Mutating a minibinder against the fumarate reductase iron-sulfur subunit

The target is the fumarate reductase iron-sulfur subunit.

Target sequence: MKVKVYRFEPTVEEAEHYDCFDIPVIFEEKWTVMNVLDYIQEHCDSSLSYYKHSACGHGICGRCTLMVDGIPSLACTHVIEKGDEIVLEPLKGRKKVKDLVTI

Starting binder sequence: MSEYEFEELFDIILNAPVMALVYKNSEKKKEEYYNKVADYLSKFSSKEIKKVYEEADKFYEKEYGLDVEEYLKEYEKKFGIKFDFDFKKYINQ

All structures and binding outcomes here are computational predictions, and none has been measured.

Design 1 makes the binder mutations I12V and K78E. Ile12, in helix 1, rests against target Ile60, and Lys78, in helix 4, grazes target Gly93. The ranking is about the same, so the starting binder remains the running best. Val12 still reaches Ile60 and Glu78 has no lasting contact, which suggests that little depends on the extra methyl group or the lysine.

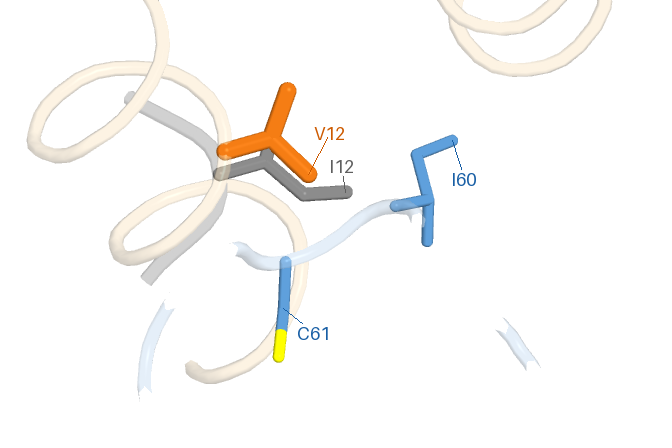
I12V beside target Ile60 and Cys61, with the old side chain gray, the new one orange and target residues blue. Here and below, any dashes link polar atoms that lie close in one sampled model; a bond that most other predictions lack is treated as absent in the text.

Design 2 combines V37L and Y71E. Val37, in helix 2, lies against target Ile60, while Tyr71, in helix 4, skims target Gly93 and Arg94. Predicted affinity holds about level, and neither mutation is kept. Leu37 only brushes Ile60 and Glu71 loses touch with the target, though a new hydrogen bond from binder Tyr60 to target Arg94 may compensate.

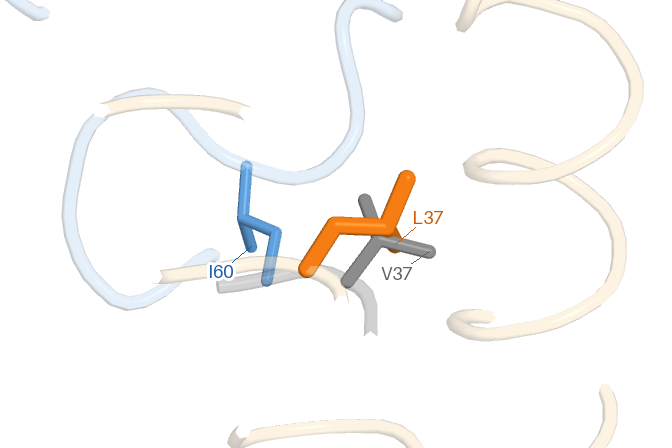
V37L beside target Ile60.

Design 3 pairs L21Y with Y71F. Leu21, in helix 1, contacts target Pro72, and Tyr71 lightly touches target Gly93 and Arg94. This design ranks higher and becomes the running best. Tyr21 spans target Met67, Pro72 and Leu91, and Phe71 settles against Arg94. The broad ring at position 21 plausibly covers more of this nonpolar patch, but either mutation could account for the gain.

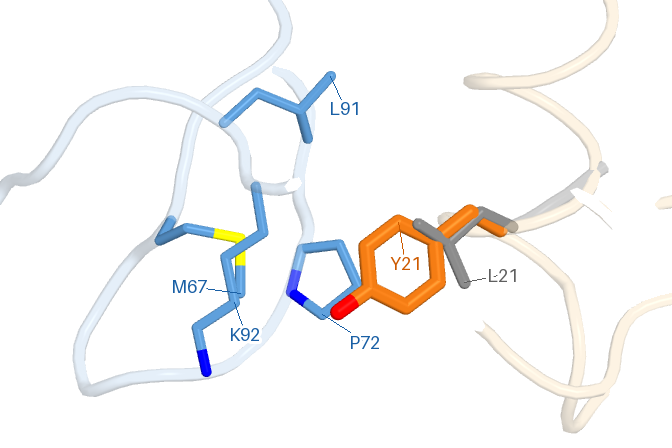
L21Y with target Met67, Pro72, Leu91 and Lys92.

Design 4 carries I12V and Y64E. Ile12 touches target Ile60, while Tyr64, in helix 3, lies against target Lys95 and Ile103 and hydrogen-bonds to the backbone of both. Predicted affinity falls sharply, and the pair is dropped. No reliable bound structure emerges. Since I12V is tolerated in design 1, the likelier cause is replacing the tyrosine's ring and hydroxyl with a shorter, charged side chain.

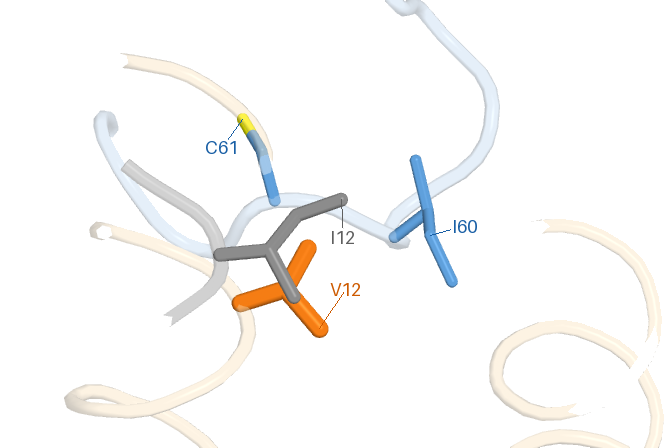
I12V near target Ile60 and Cys61.

Design 5 makes Y75E alone. Tyr75, in helix 4, covers target Gly93 and hydrogen-bonds to the backbone of target Lys92. The design ranks lower, so Tyr75 stays. Glu75 forms a salt bridge with target Arg94, but this apparently does not repay the loss of the tyrosine's contacts and of others elsewhere, including binder Tyr21 against target Leu91.

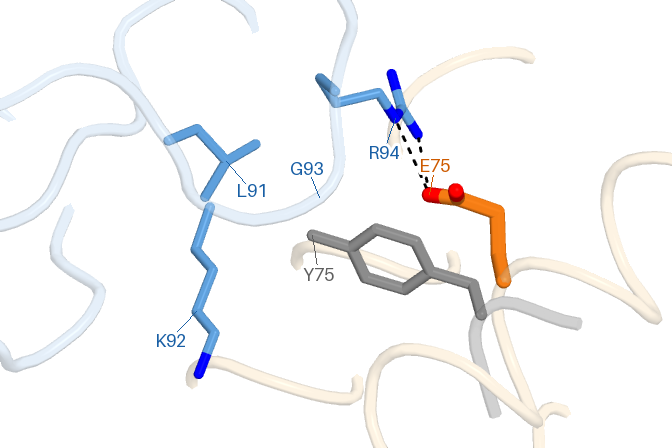
Y75E beside target Leu91 through Arg94.

Design 6 introduces V18A in helix 1, where Val18 meets target Thr65, Leu91 and Arg94. Predicted affinity rises, making this the running best. Ala18 touches only Thr65, which binder Val22 now also reaches, and binder Phe71 comes away from Arg94. A smaller side chain may let the helix sit more comfortably, even at the cost of some contacts.

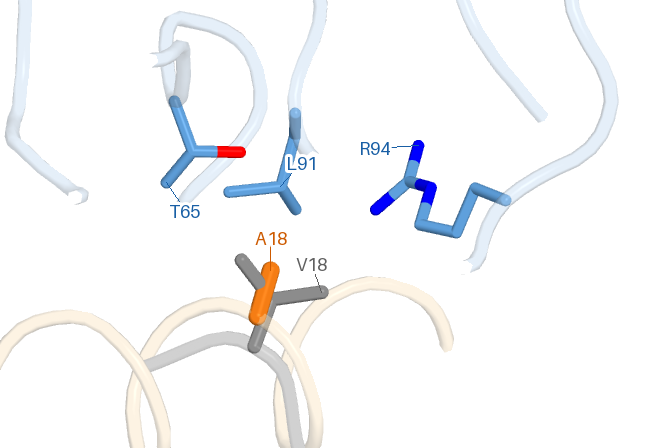
V18A with target Thr65, Leu91 and Arg94.

Design 7 changes helix 4 with Y75R and F79L. Tyr75 and Phe79 both lie along target Lys92 and Gly93. The result ranks worse and is set aside. Arg75 hydrogen-bonds to the Gly93 backbone, and Leu79 reaches only Lys92. Flat rings probably suit the backbone exposed at this glycine, although the two effects cannot be separated.

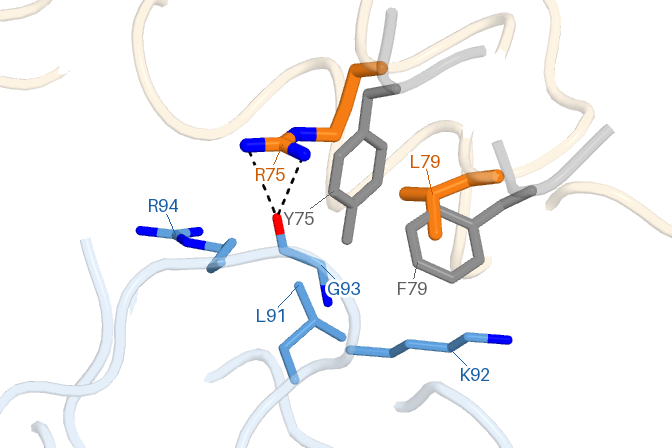
Y75R and F79L beside target Leu91 through Arg94.

Design 8 joins V22L with F79A. Val22, in helix 1, nestles among target Thr65, Pro72 and Ser73, and Phe79 covers target Lys92 and Gly93. It ranks far lower, leaving the running best unchanged. The binder cannot be placed with confidence. Crowding at position 22, loss of the ring at position 79, or both may be responsible.

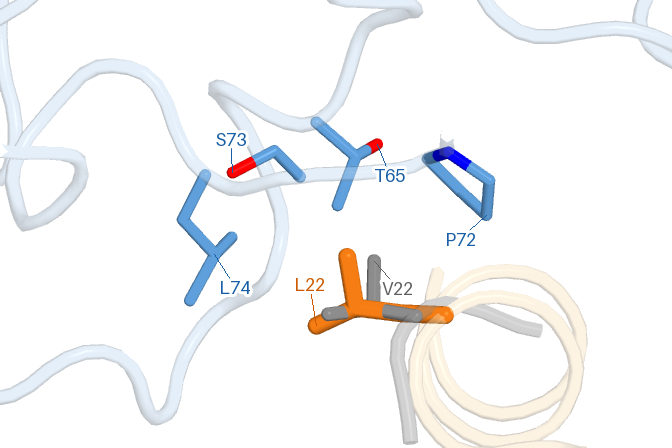
V22L with target Thr65, Pro72, Ser73 and Leu74.

Design 9 makes Y33L and F59V. Tyr33, in helix 2, leans on target Ile60, and Phe59, in helix 3, on target Ile103. The pair ranks better and is carried forward in the running best. Leu33 and Val59 keep the same partners. Aliphatic side chains may fit these isoleucines more easily, but the contacts do not explain the gain or assign it to either mutation.

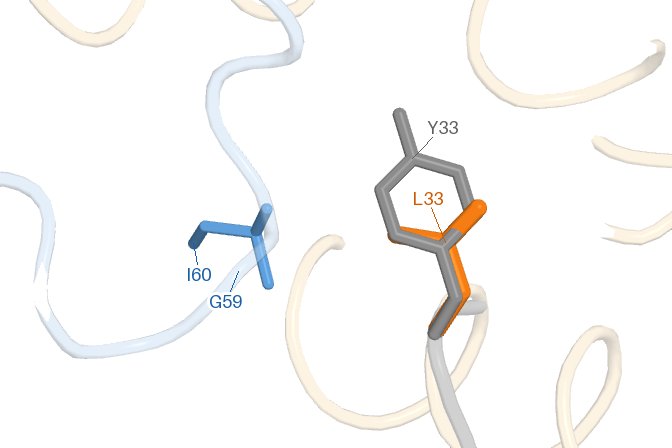
Y33L beside target Gly59 and Ile60.

Design 10 tests N15S in helix 1. Asn15 sits against target Gly62 and hydrogen-bonds to target Arg94 and the backbone of target Cys61. Predicted affinity falls steeply, and Asn15 is retained. The prediction gives no dependable binding position. Serine is probably too short to bridge the partners that the amide reaches.

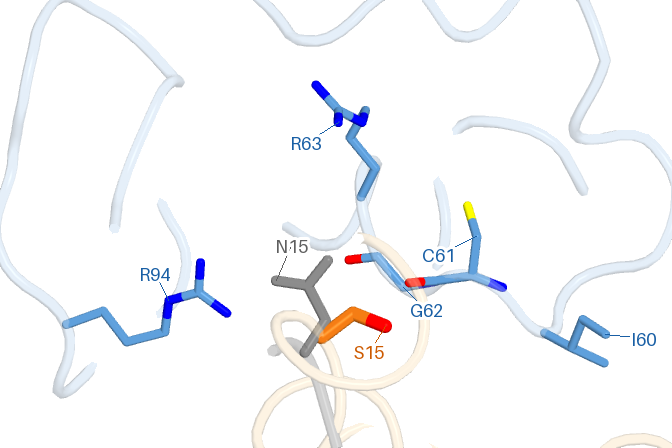
N15S laid onto the earlier design's pose, with target Cys61, Gly62 and Arg94.

Design 11 makes Y23E, also in helix 1. Tyr23 has only glancing contact with target Gly59 and Leu74. The design ranks far worse and is discarded. Its complex is too uncertain to read, and the old contacts do not explain so large a loss. A negative charge may be unwelcome near this nonpolar surface.

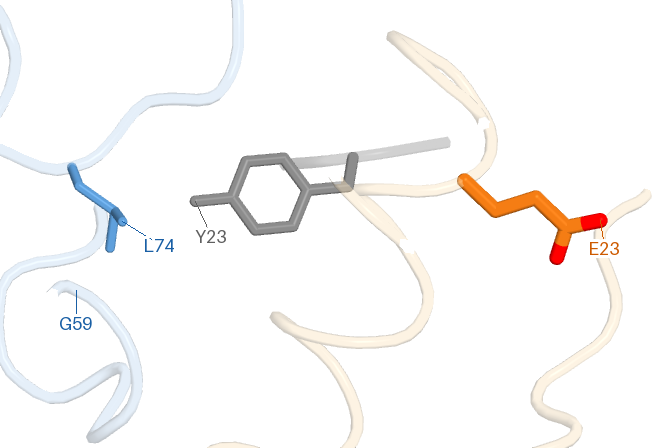
Y23E laid onto the earlier design's pose, with target Gly59 and Leu74.

Design 12 combines N15L and Y64V. Asn15 hydrogen-bonds to target Cys61 and Arg94, and Tyr64 to target Lys95 and Ile103. It ranks far below the running best, which stands. Leu15 touches target Cys61, Gly62 and Arg63 without hydrogen bonds, and Val64 has no stable contact. Nonpolar contact seems a poor substitute for the lost bonds, though each mutation's share is unknown.

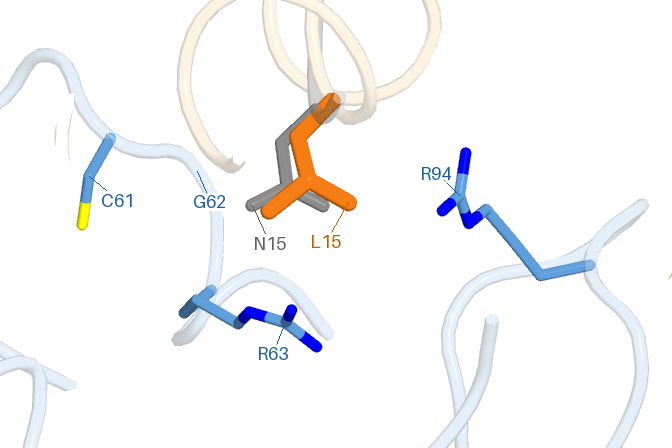
N15L with target Cys61, Gly62, Arg63 and Arg94.

Design 13 restores the original valine with A18V. Ala18 contacts only target Thr65. Predicted affinity falls by a wide margin, so alanine stays. Val18 again reaches target Leu91 and Arg94, and binder Phe71 returns to Arg94. Together with design 6, this suggests that extra bulk here spoils the fit despite adding contacts.

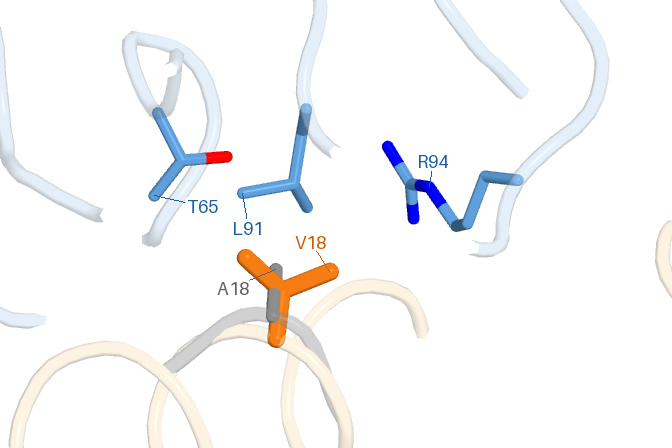
A18V with target Thr65, Leu91 and Arg94.

Design 14 carries V22M and L33V. Val22 sits among target Thr65, Pro72 and Ser73, and Leu33 rests on target Ile60. This pair ranks far lower and is not kept. No trustworthy complex is predicted. As in design 8, a longer residue at position 22 may crowd the site, but valine at position 33 could also weaken the helix or its packing.

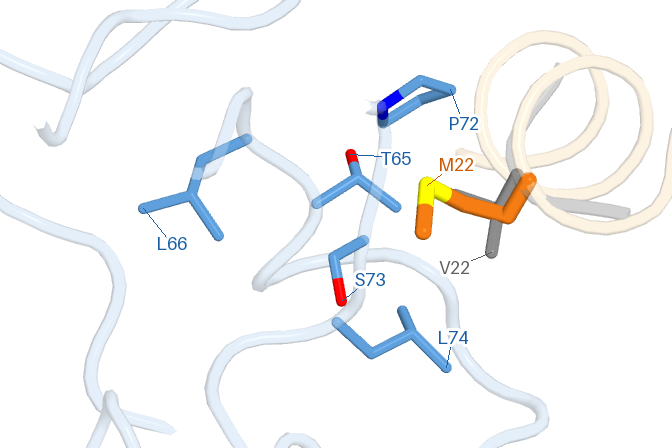
V22M laid onto the earlier design's pose, with target Thr65, Pro72, Ser73 and Leu74.

Design 15 makes K36A in helix 2. Lys36 hydrogen-bonds to the backbone of target His58 and lies along target Ile60. The ranking hardly moves, and the running best keeps its lysine. Ala36 loses the hydrogen bond and only skims Ile60, so those contacts appear to contribute little.

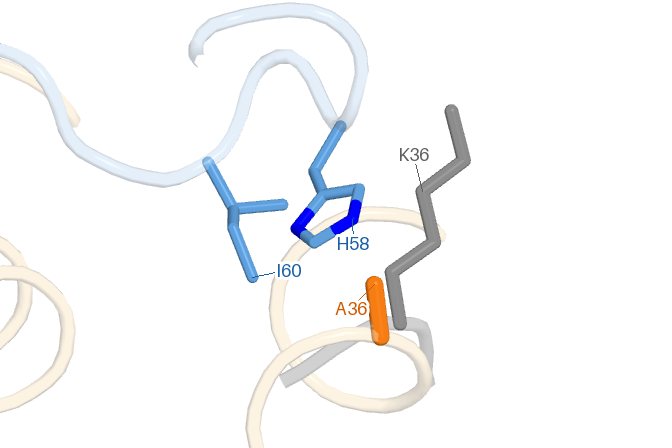
K36A beside target His58 and Ile60.

Design 16 pairs A18E with Y75F. Ala18 touches target Thr65, while Tyr75 covers target Gly93 and bonds to the backbone of target Lys92. A large fall in predicted affinity rules the pair out. Glu18 reaches target Leu91 and forms a salt bridge with target Arg94, which loses its hydrogen bond to binder Asn15. Phe75 stays on Gly93 without the Lys92 bond. Bulk at position 18, competition for Arg94 and the missing hydroxyl could each contribute.

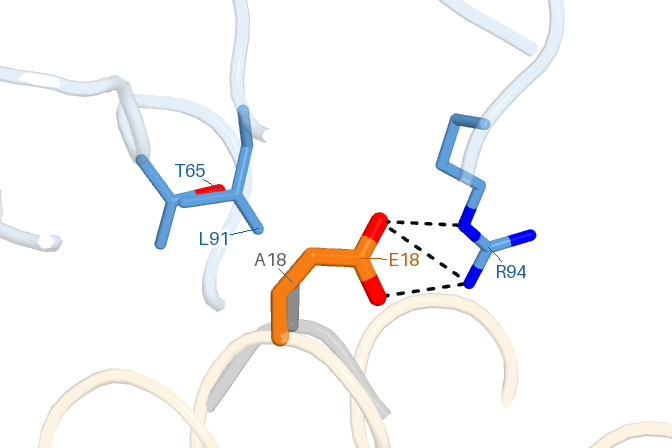
A18E with target Thr65, Leu91 and Arg94.

Design 17 tests K36L, replacing the lysine that contacts target His58 and Ile60. Predicted affinity is essentially unchanged, and the mutation is not adopted. Leu36 lies against Ile60 with no bond to His58, again suggesting that this bond is dispensable.

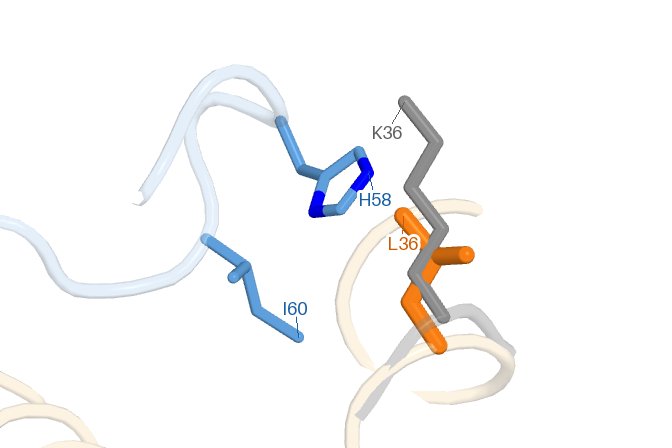
K36L beside target His58 and Ile60.

The best overall is design 9, which carries V18A, L21Y, Y33L, F59V and Y71F. It ranks far higher than the starting binder, and its interface is predicted with confidence.

Final binder sequence: MSEYEFEELFDIILNAPAMAYVYKNSEKKKEELYNKVADYLSKFSSKEIKKVYEEADKVYEKEYGLDVEEFLKEYEKKFGIKFDFDFKKYINQ

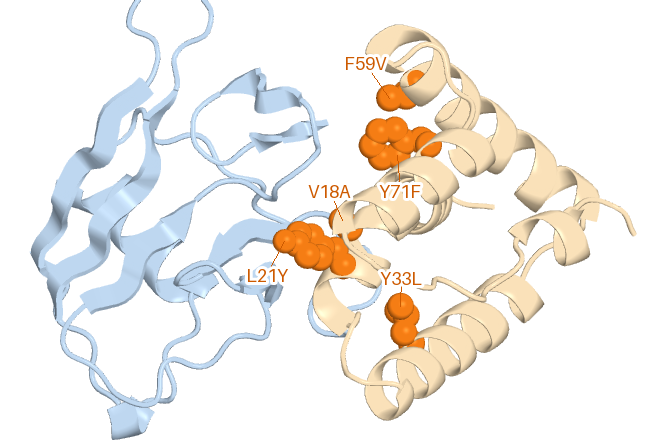
The final complex, with the target pale blue, the binder pale orange and side chains that differ from the start as orange spheres.

The predictions favor a binder that combines hydrogen bonds to the target's backbone with well-sized nonpolar contacts. The clearest single-mutation evidence supports Asn15 bridging target Cys61 and Arg94, a small Ala18 facing target Thr65, and Tyr75 along target Lys92 and Gly93. Paired mutations point, less directly, to Tyr64 at target Lys95 and Ile103, Tyr21 over target Met67, Pro72 and Leu91, a compact Val22 beside target Pro72, and Phe79 over target Gly93. Aliphatic residues suffice at binder positions 33 and 59, against target Ile60 and Ile103, and binder position 36 is tolerant.

In the binder, the predictions disfavor enlarging position 18, shortening Asn15, and placing glutamate at position 23 or 75. They probably also disfavor lengthening position 22 or giving up Tyr64. Both designs that add a salt bridge to target Arg94 rank lower, so preserving the fit and the backbone hydrogen bonds appears to matter more than pairing with that charge.